# Binder design against a Bacteroidales site-specific integrase

The target was a site-specific integrase from Bacteroidales.

Target sequence: METILFFIKRKKLLKDGTASIFVRVTFGKLSAEVATGKSVLPSQWVATKGRAKGNTLKTKQVNAFLDQLDYTLHDLTLQIQREGKQVSAKEILNRYKNLNVPKIGILALYAEHNQEQKELVGISVALGTYKRHETSMKLFQEFLMFKYKAKDIPVNEVDVDMLKKYQHYLMTVRHNNNNTTVKYLRNLGKVLNMAVVKYNHPR

Starting minibinder: MSKLFEELSEEDKEEIKEGGKEFDERLKKKGYSKKERKEALKEYVKIMAAIMSGQDPDDVELDNPSLRPLIMEVISEIQQ

Predicted starting complex, target first:
Amino acid sequence: METILFFIKRKKLLKDGTASIFVRVTFGKLSAEVATGKSVLPSQWVATKGRAKGNTLKTKQVNAFLDQLDYTLHDLTLQIQREGKQVSAKEILNRYKNLNVPKIGILALYAEHNQEQKELVGISVALGTYKRHETSMKLFQEFLMFKYKAKDIPVNEVDVDMLKKYQHYLMTVRHNNNNTTVKYLRNLGKVLNMAVVKYNHPR
Amino acid sequence: MSKLFEELSEEDKEEIKEGGKEFDERLKKKGYSKKERKEALKEYVKIMAAIMSGQDPDDVELDNPSLRPLIMEVISEIQQ
């Protein structure tokens, strides 16, 4: 039987004076915890209820999120049991974390990045820099079609092995020298970092 | 652990006391005696003081550690 605890860490305030809300799952004698991605003013947190007090839109939104999270964690526990697998607090939270992995395609994100660069041309971005990012995106798009027959791939499926294959593709199929290949890999790295900041951040 | 409770603000102490009333009522509905509820409430206060201080409730030293699963279960029920 799983138990769920919502709490804040009153001594770890964010810059805006709020505290992150955490969830602790206990199954048997073992526990695991993770940040929920939501925050609350400590003065508005009722620790004994594990909910925010008050009747504002923000307070209602936080409490609605926590209600849904509680439901989701219990549902995941039942899901693990229906699969005939051993339940643990860590496995429940691992499955929850995987529900929150962004599904955005790497090329969709690349296009968003390049559009932002385009809007800054003549302000803080040189035209040549923008054009190089467009070329970098096109090359990765051609690689995905060449190797995987895919128009796009979820960002979370871009791993080290794929990057090694992309490097090999750039050097053997596209005949790029090492310096040019490193530049294209670095540009792709900037877009992958954007995904971490924008979509894996607990907001 | 009594030190953690004494270090809390008066508002936090009052919140634990109010939550303790609901904790006691839930144990009463589960059929626990007055003696059993008094003992569990002492341990509940220690656990809640740790939680409000941002410390791991599993690290709290209890006089009767066998009560920990019951207390954590009831806290979870109250929070649902």

All structures and binding outcomes here were predicted by computer, and none was measured.

## Round 1: glutamate in place of Asp58, leucine in place of Gln79

Together, these binder changes were expected to hurt, and no reliable pose emerged. Asp58, in a loop, had only grazed the target's Arg24 and Ser31. Gln79, in helix 4, had hydrogen-bonded to the target backbone at Phe6 and Ala47. Leucine's side chain cannot make such bonds, a plausible but unisolated cause.

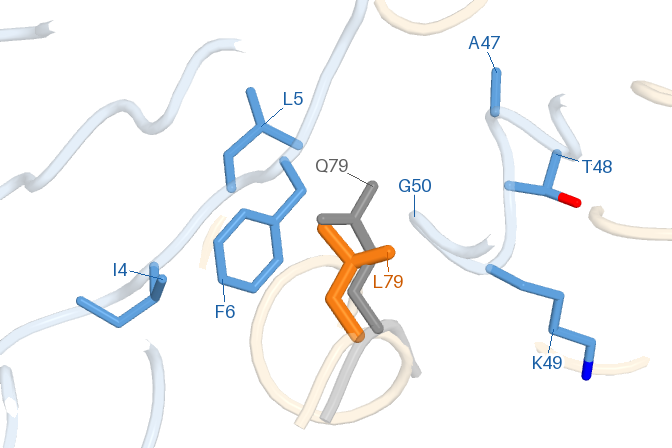
Leucine (orange) in place of Gln79 (gray), laid onto the earlier pose, with target residues including Phe6 and Ala47 in blue. Throughout, dashed lines are the polar contacts of just the one model drawn; some don't hold up in repeat predictions, and the text doesn't count them.

## Round 2: phenylalanine in place of Glu15, histidine in place of Gly19

This helix 2 pair brought a predicted loss, with no dependable pose. Glu15 had hydrogen-bonded to the backbone of target Ala47 and Thr48, while Gly19 lay just within reach of Thr48. The rings may have removed those bonds, crowded the site, or both.

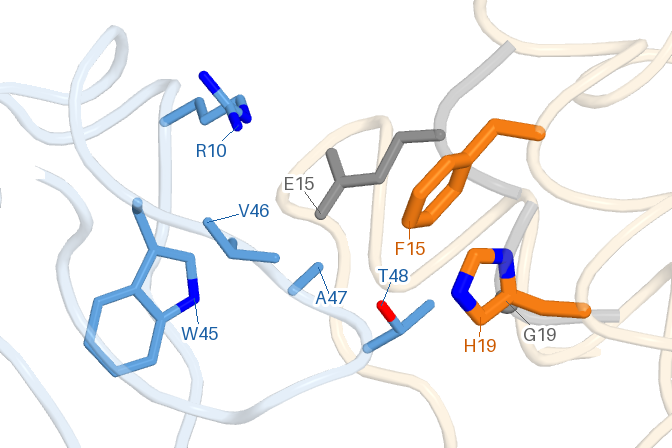
Phenylalanine in place of Glu15 and histidine in place of Gly19, near target Val46, Ala47 and Thr48.

## Round 3: leucine in place of Ile51, methionine in place of Gln80

Predicted binding hardly moved, and neither change was kept. In helix 3, Ile51's packing against target Leu5 became a light touch. Methionine gave up the terminal Gln80's hydrogen bond to target His74, suggesting that this bond was dispensable.

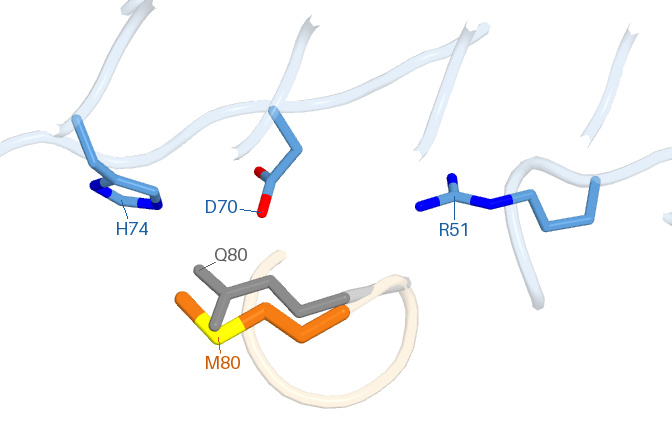
Methionine in place of Gln80, beside target Arg51, Asp70 and His74.

## Round 4: valine in place of Ile47

Shortening this helix 3 side chain was expected to hurt, and left the pose uncertain. Ile47 had no steady contact with the target, so the interface offered no explanation. It may have supported the binder's own fold.

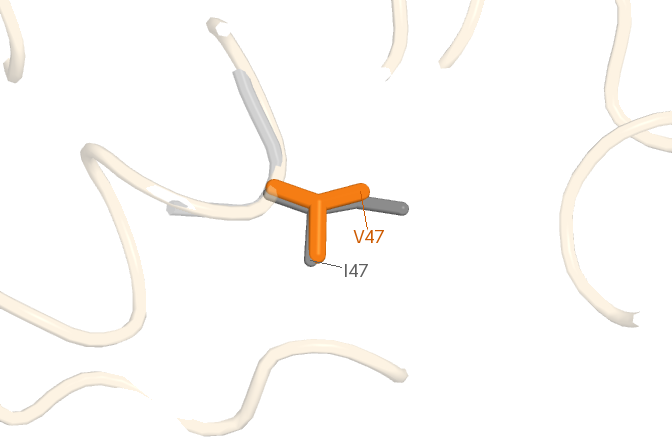
Valine in place of Ile47, laid onto the earlier pose, with no target residue close enough to draw.

## Round 5: tryptophan in place of Met52, histidine in place of Ile78

Neither gain nor loss was predicted, and the pair was dropped. Met52, in helix 3, had lain against target Ala47, its backbone bonded to Arg10. The binder now adopted a different pose, with tryptophan against target Leu5, Phe7 and Arg24. Position 78, in helix 4, stayed peripheral.

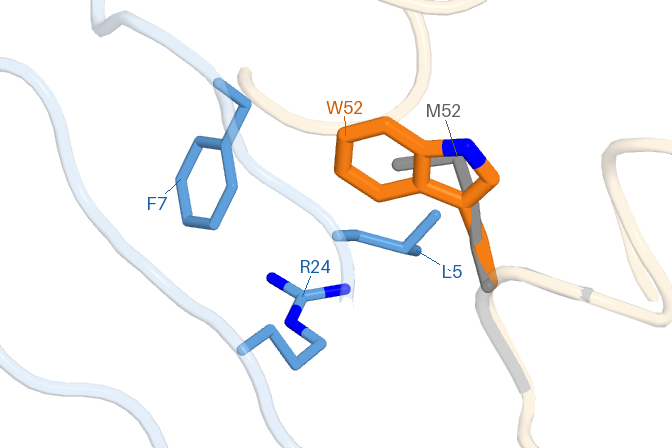
Tryptophan in place of Met52 near target Leu5, Phe7 and Arg24, with the old binder laid onto the new pose.

## Round 6: aspartate in place of Glu15

This single change was expected to help, and the variant became the working design. Aspartate kept the hydrogen bonds to the backbone of target Ala47 and Thr48 and added a bond to Thr48. Elsewhere, binder Asp12 gained a salt bridge with target Arg10, while Gln80 released target His74. The shorter acid may have seated helix 2 more snugly.

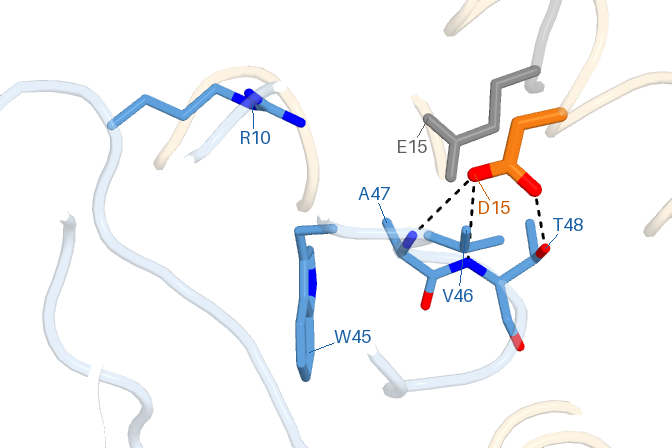
Aspartate in place of Glu15, near target Arg10, Ala47 and Thr48.

## Round 7: glycine in place of Ala50, phenylalanine in place of Glu73

A predicted gain followed, and both changes were carried forward. Position 50, in helix 3, made no steady target contact before or after. In helix 4, Glu73 had brushed target Thr3, and phenylalanine brushed Met1 as well. A nonpolar ring might suit that surface, but such faint contacts explained little.

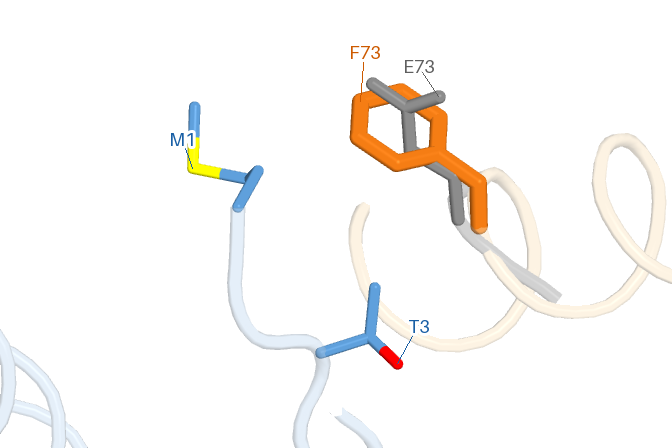
Phenylalanine in place of Glu73, beside target Met1 and Thr3.

## Round 8: phenylalanine in place of Met48

This helix 3 change left predicted binding level and was not retained. The ring rested on target Ala47 and Thr48, as methionine had. New contacts in the binder's loop, Pro57 with target Leu5 and Asp58 with target Ser31, brought no net benefit.

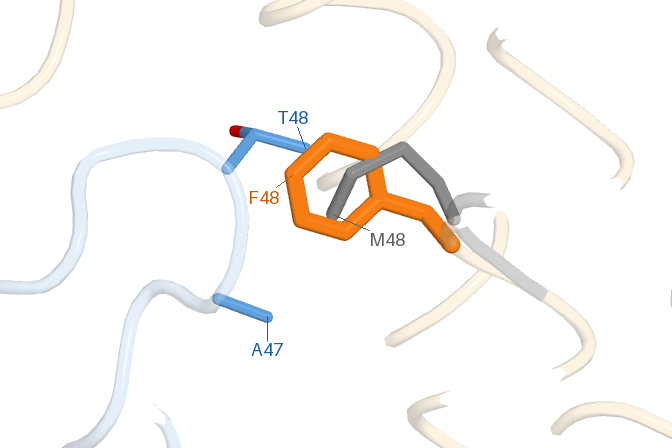
Phenylalanine in place of Met48, against target Ala47 and Thr48.

## Round 9: glutamine in place of Glu11, methionine in place of Ile78

The predicted loss from this pair was large. Glu11, in helix 2, had formed a salt bridge with target Lys53, which neutral glutamine scarcely reached. Position 78 remained marginal, so the lost charge pairing was the likelier cause, although it was not tested alone.

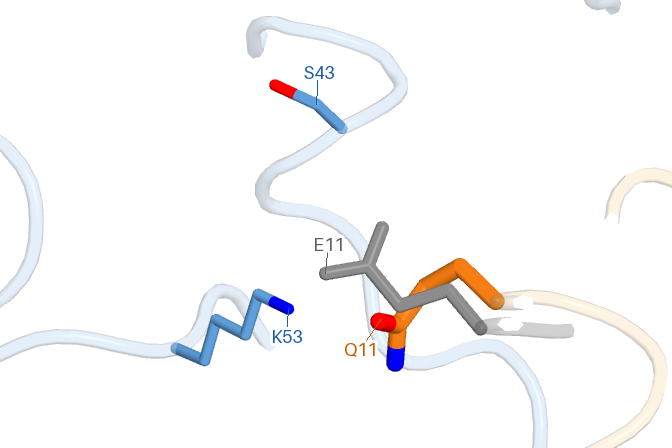
Glutamine in place of Glu11, near target Ser43 and Lys53.

## Round 10: methionine in place of Ile51

Methionine here was expected to hurt badly. It packed against target Leu5, whereas isoleucine in the working design had only skimmed Leu5, Phe7 and Ile8. The closer contact did not account for the loss, though a longer side chain may have fitted poorly.

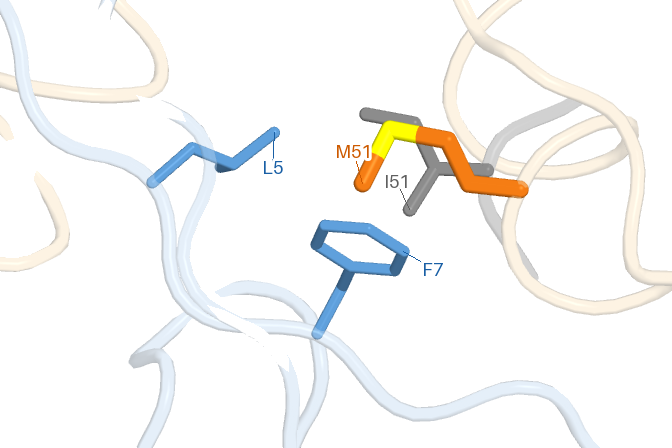
Methionine in place of Ile51, beside target Leu5 and Phe7.

## Round 11: glutamate in place of Asp12, lysine in place of Met52

These changes produced a steep predicted loss and no trustworthy pose. Asp12, in helix 2, had paired with target Arg10, and Met52 had rested on target Ala47. A longer acid could have strained the salt bridge, or lysine could have been repelled by Arg10.

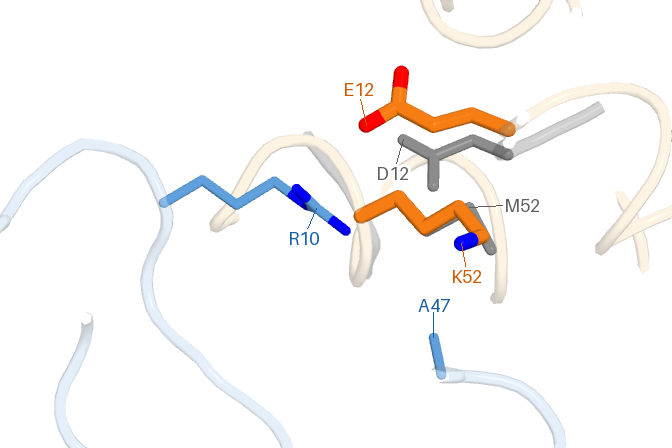
Glutamate in place of Asp12 and lysine in place of Met52, near target Arg10 and Ala47.

## Round 12: arginine in place of Lys17, phenylalanine in place of Met48

The combination was expected to help and became the working design. Phe48 again covered target Ala47 and Thr48, and binder Pro57 again met target Leu5. Since Phe48 alone had been neutral, Arg17 apparently made the difference, by itself or with the ring. Yet this helix 2 position had no steady target contact, leaving the gain unexplained.

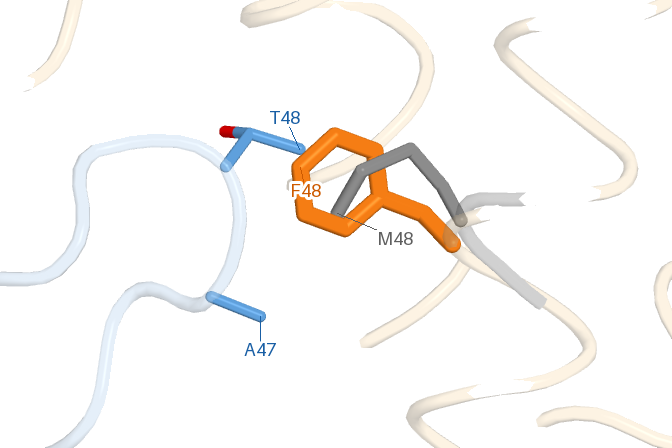
Phenylalanine in place of Met48, next to target Ala47 and Thr48.

## Round 13: glutamate in place of Asp58, threonine in place of Ile75

A heavy loss was predicted for this pair. By now Asp58 formed a salt bridge with target Arg24 and a hydrogen bond with Ser31. Glutamate kept neither, and neighbouring Pro57 lost its packing on target Phe7 and Arg24, suggesting that the loop needed the shorter acid. Thr75, in helix 4, grazed target Leu5 much as isoleucine had, but its added polarity could also have contributed.

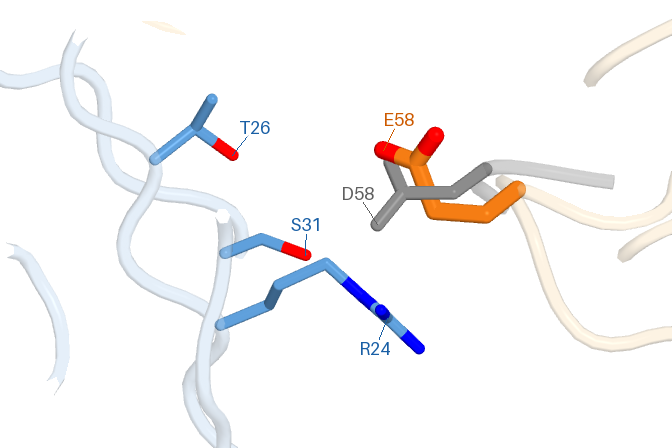
Glutamate in place of Asp58, near target Arg24, Thr26 and Ser31.

## Round 14: aspartate in place of Met52, tyrosine in place of Gln80

Both together were expected to hurt severely. Aspartate traded Met52's packing on target Arg10 and Ala47 for a salt bridge with Arg10, while tyrosine settled against target Asp70 and His74. Binder Pro57 also slipped off target Arg24. The new contacts apparently did not make up for the lost packing.

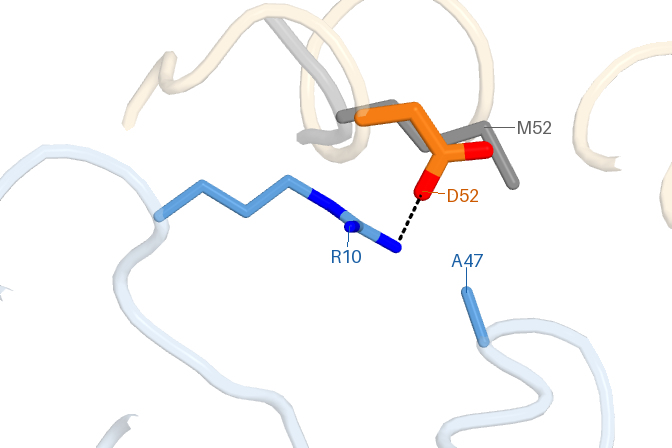
Aspartate in place of Met52, beside target Arg10 and Ala47.

## Round 15: phenylalanine in place of Ile51

On its own, this change gave a large predicted loss. The ring pressed on target Leu5 and Phe7, which isoleucine had only skimmed, and binder Pro57 lost its packing on both. Extra bulk probably displaced the loop, consistent with methionine faring poorly here while leucine, in a paired change, was tolerated.

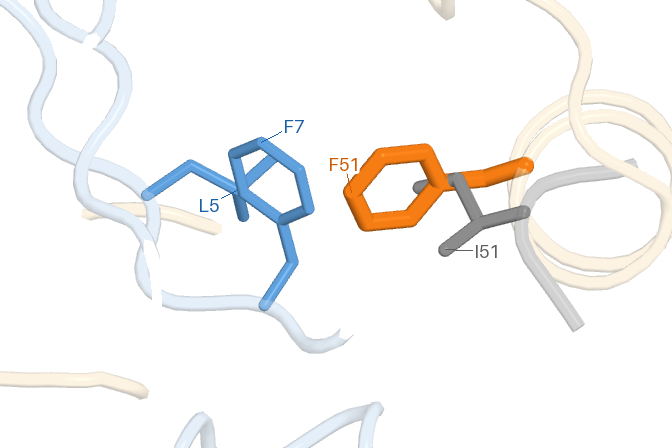
Phenylalanine in place of Ile51, against target Leu5 and Phe7.

## Round 16: serine in place of Glu25, phenylalanine in place of Tyr44, lysine in place of Glu61

These changes yielded a predicted gain and were all kept. In helix 3, Phe44 packed on target Thr48, which tyrosine had only brushed, and binder Asp15 shifted its packing from Thr48 to Ala47. Positions 25 (helix 2) and 61 (loop) made no steady target contact. Losing the hydroxyl may have eased the ring's approach, but no variant separated this from the altered charge.

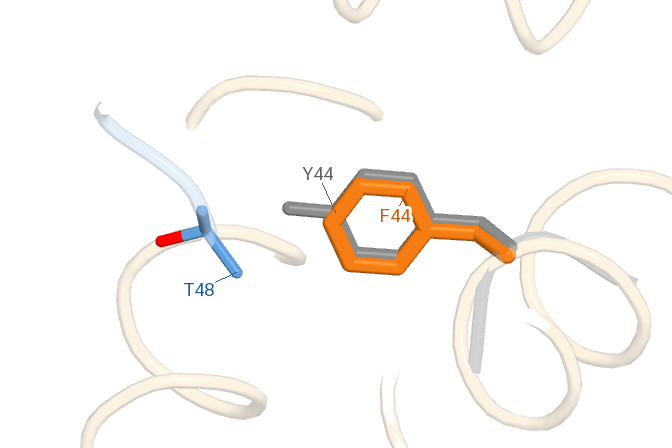
Phenylalanine in place of Tyr44, against target Thr48.

## What the predictions favored

The round 16 design was the best overall, with a confidently modelled interface and a large predicted gain over the start.

Final minibinder: MSKLFEELSEEDKEDIREGGKEFDSRLKKKGYSKKERKEALKEFVKIFAGIMSGQDPDDVKLDNPSLRPLIMFVISEIQQ

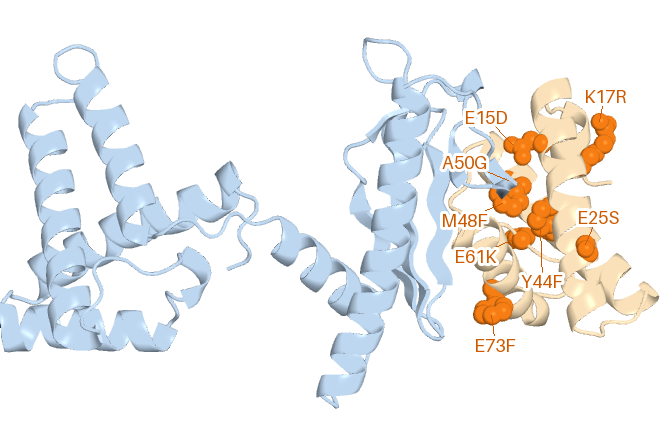
The final complex, with the target pale blue, the binder pale orange and side chains differing from the start as orange spheres.

The predictions favored polar groups against the target's exposed backbone: aspartate at binder position 15 for Ala47 and Thr48, glutamine at 79 for Phe6 and Ala47, and the unvaried Ser76 for Ile4. Acids at binder positions 12, 56 and 58 paired with target Arg10 and Arg24. Nonpolar packing completed the interface, with binder Phe44 and Phe48 on target Thr48, Met52 on Arg10, Pro57 on Leu5, Phe7 and Arg24, Met72 on Leu5, and Phe73 on Thr3.

The clearest things to avoid were methionine or phenylalanine at binder position 51 and valine at 47. Evidence from paired changes also argued against longer acids at 12 and 58, a charge at 52, a neutral residue at 11, and nonpolar replacements at 15 and 79.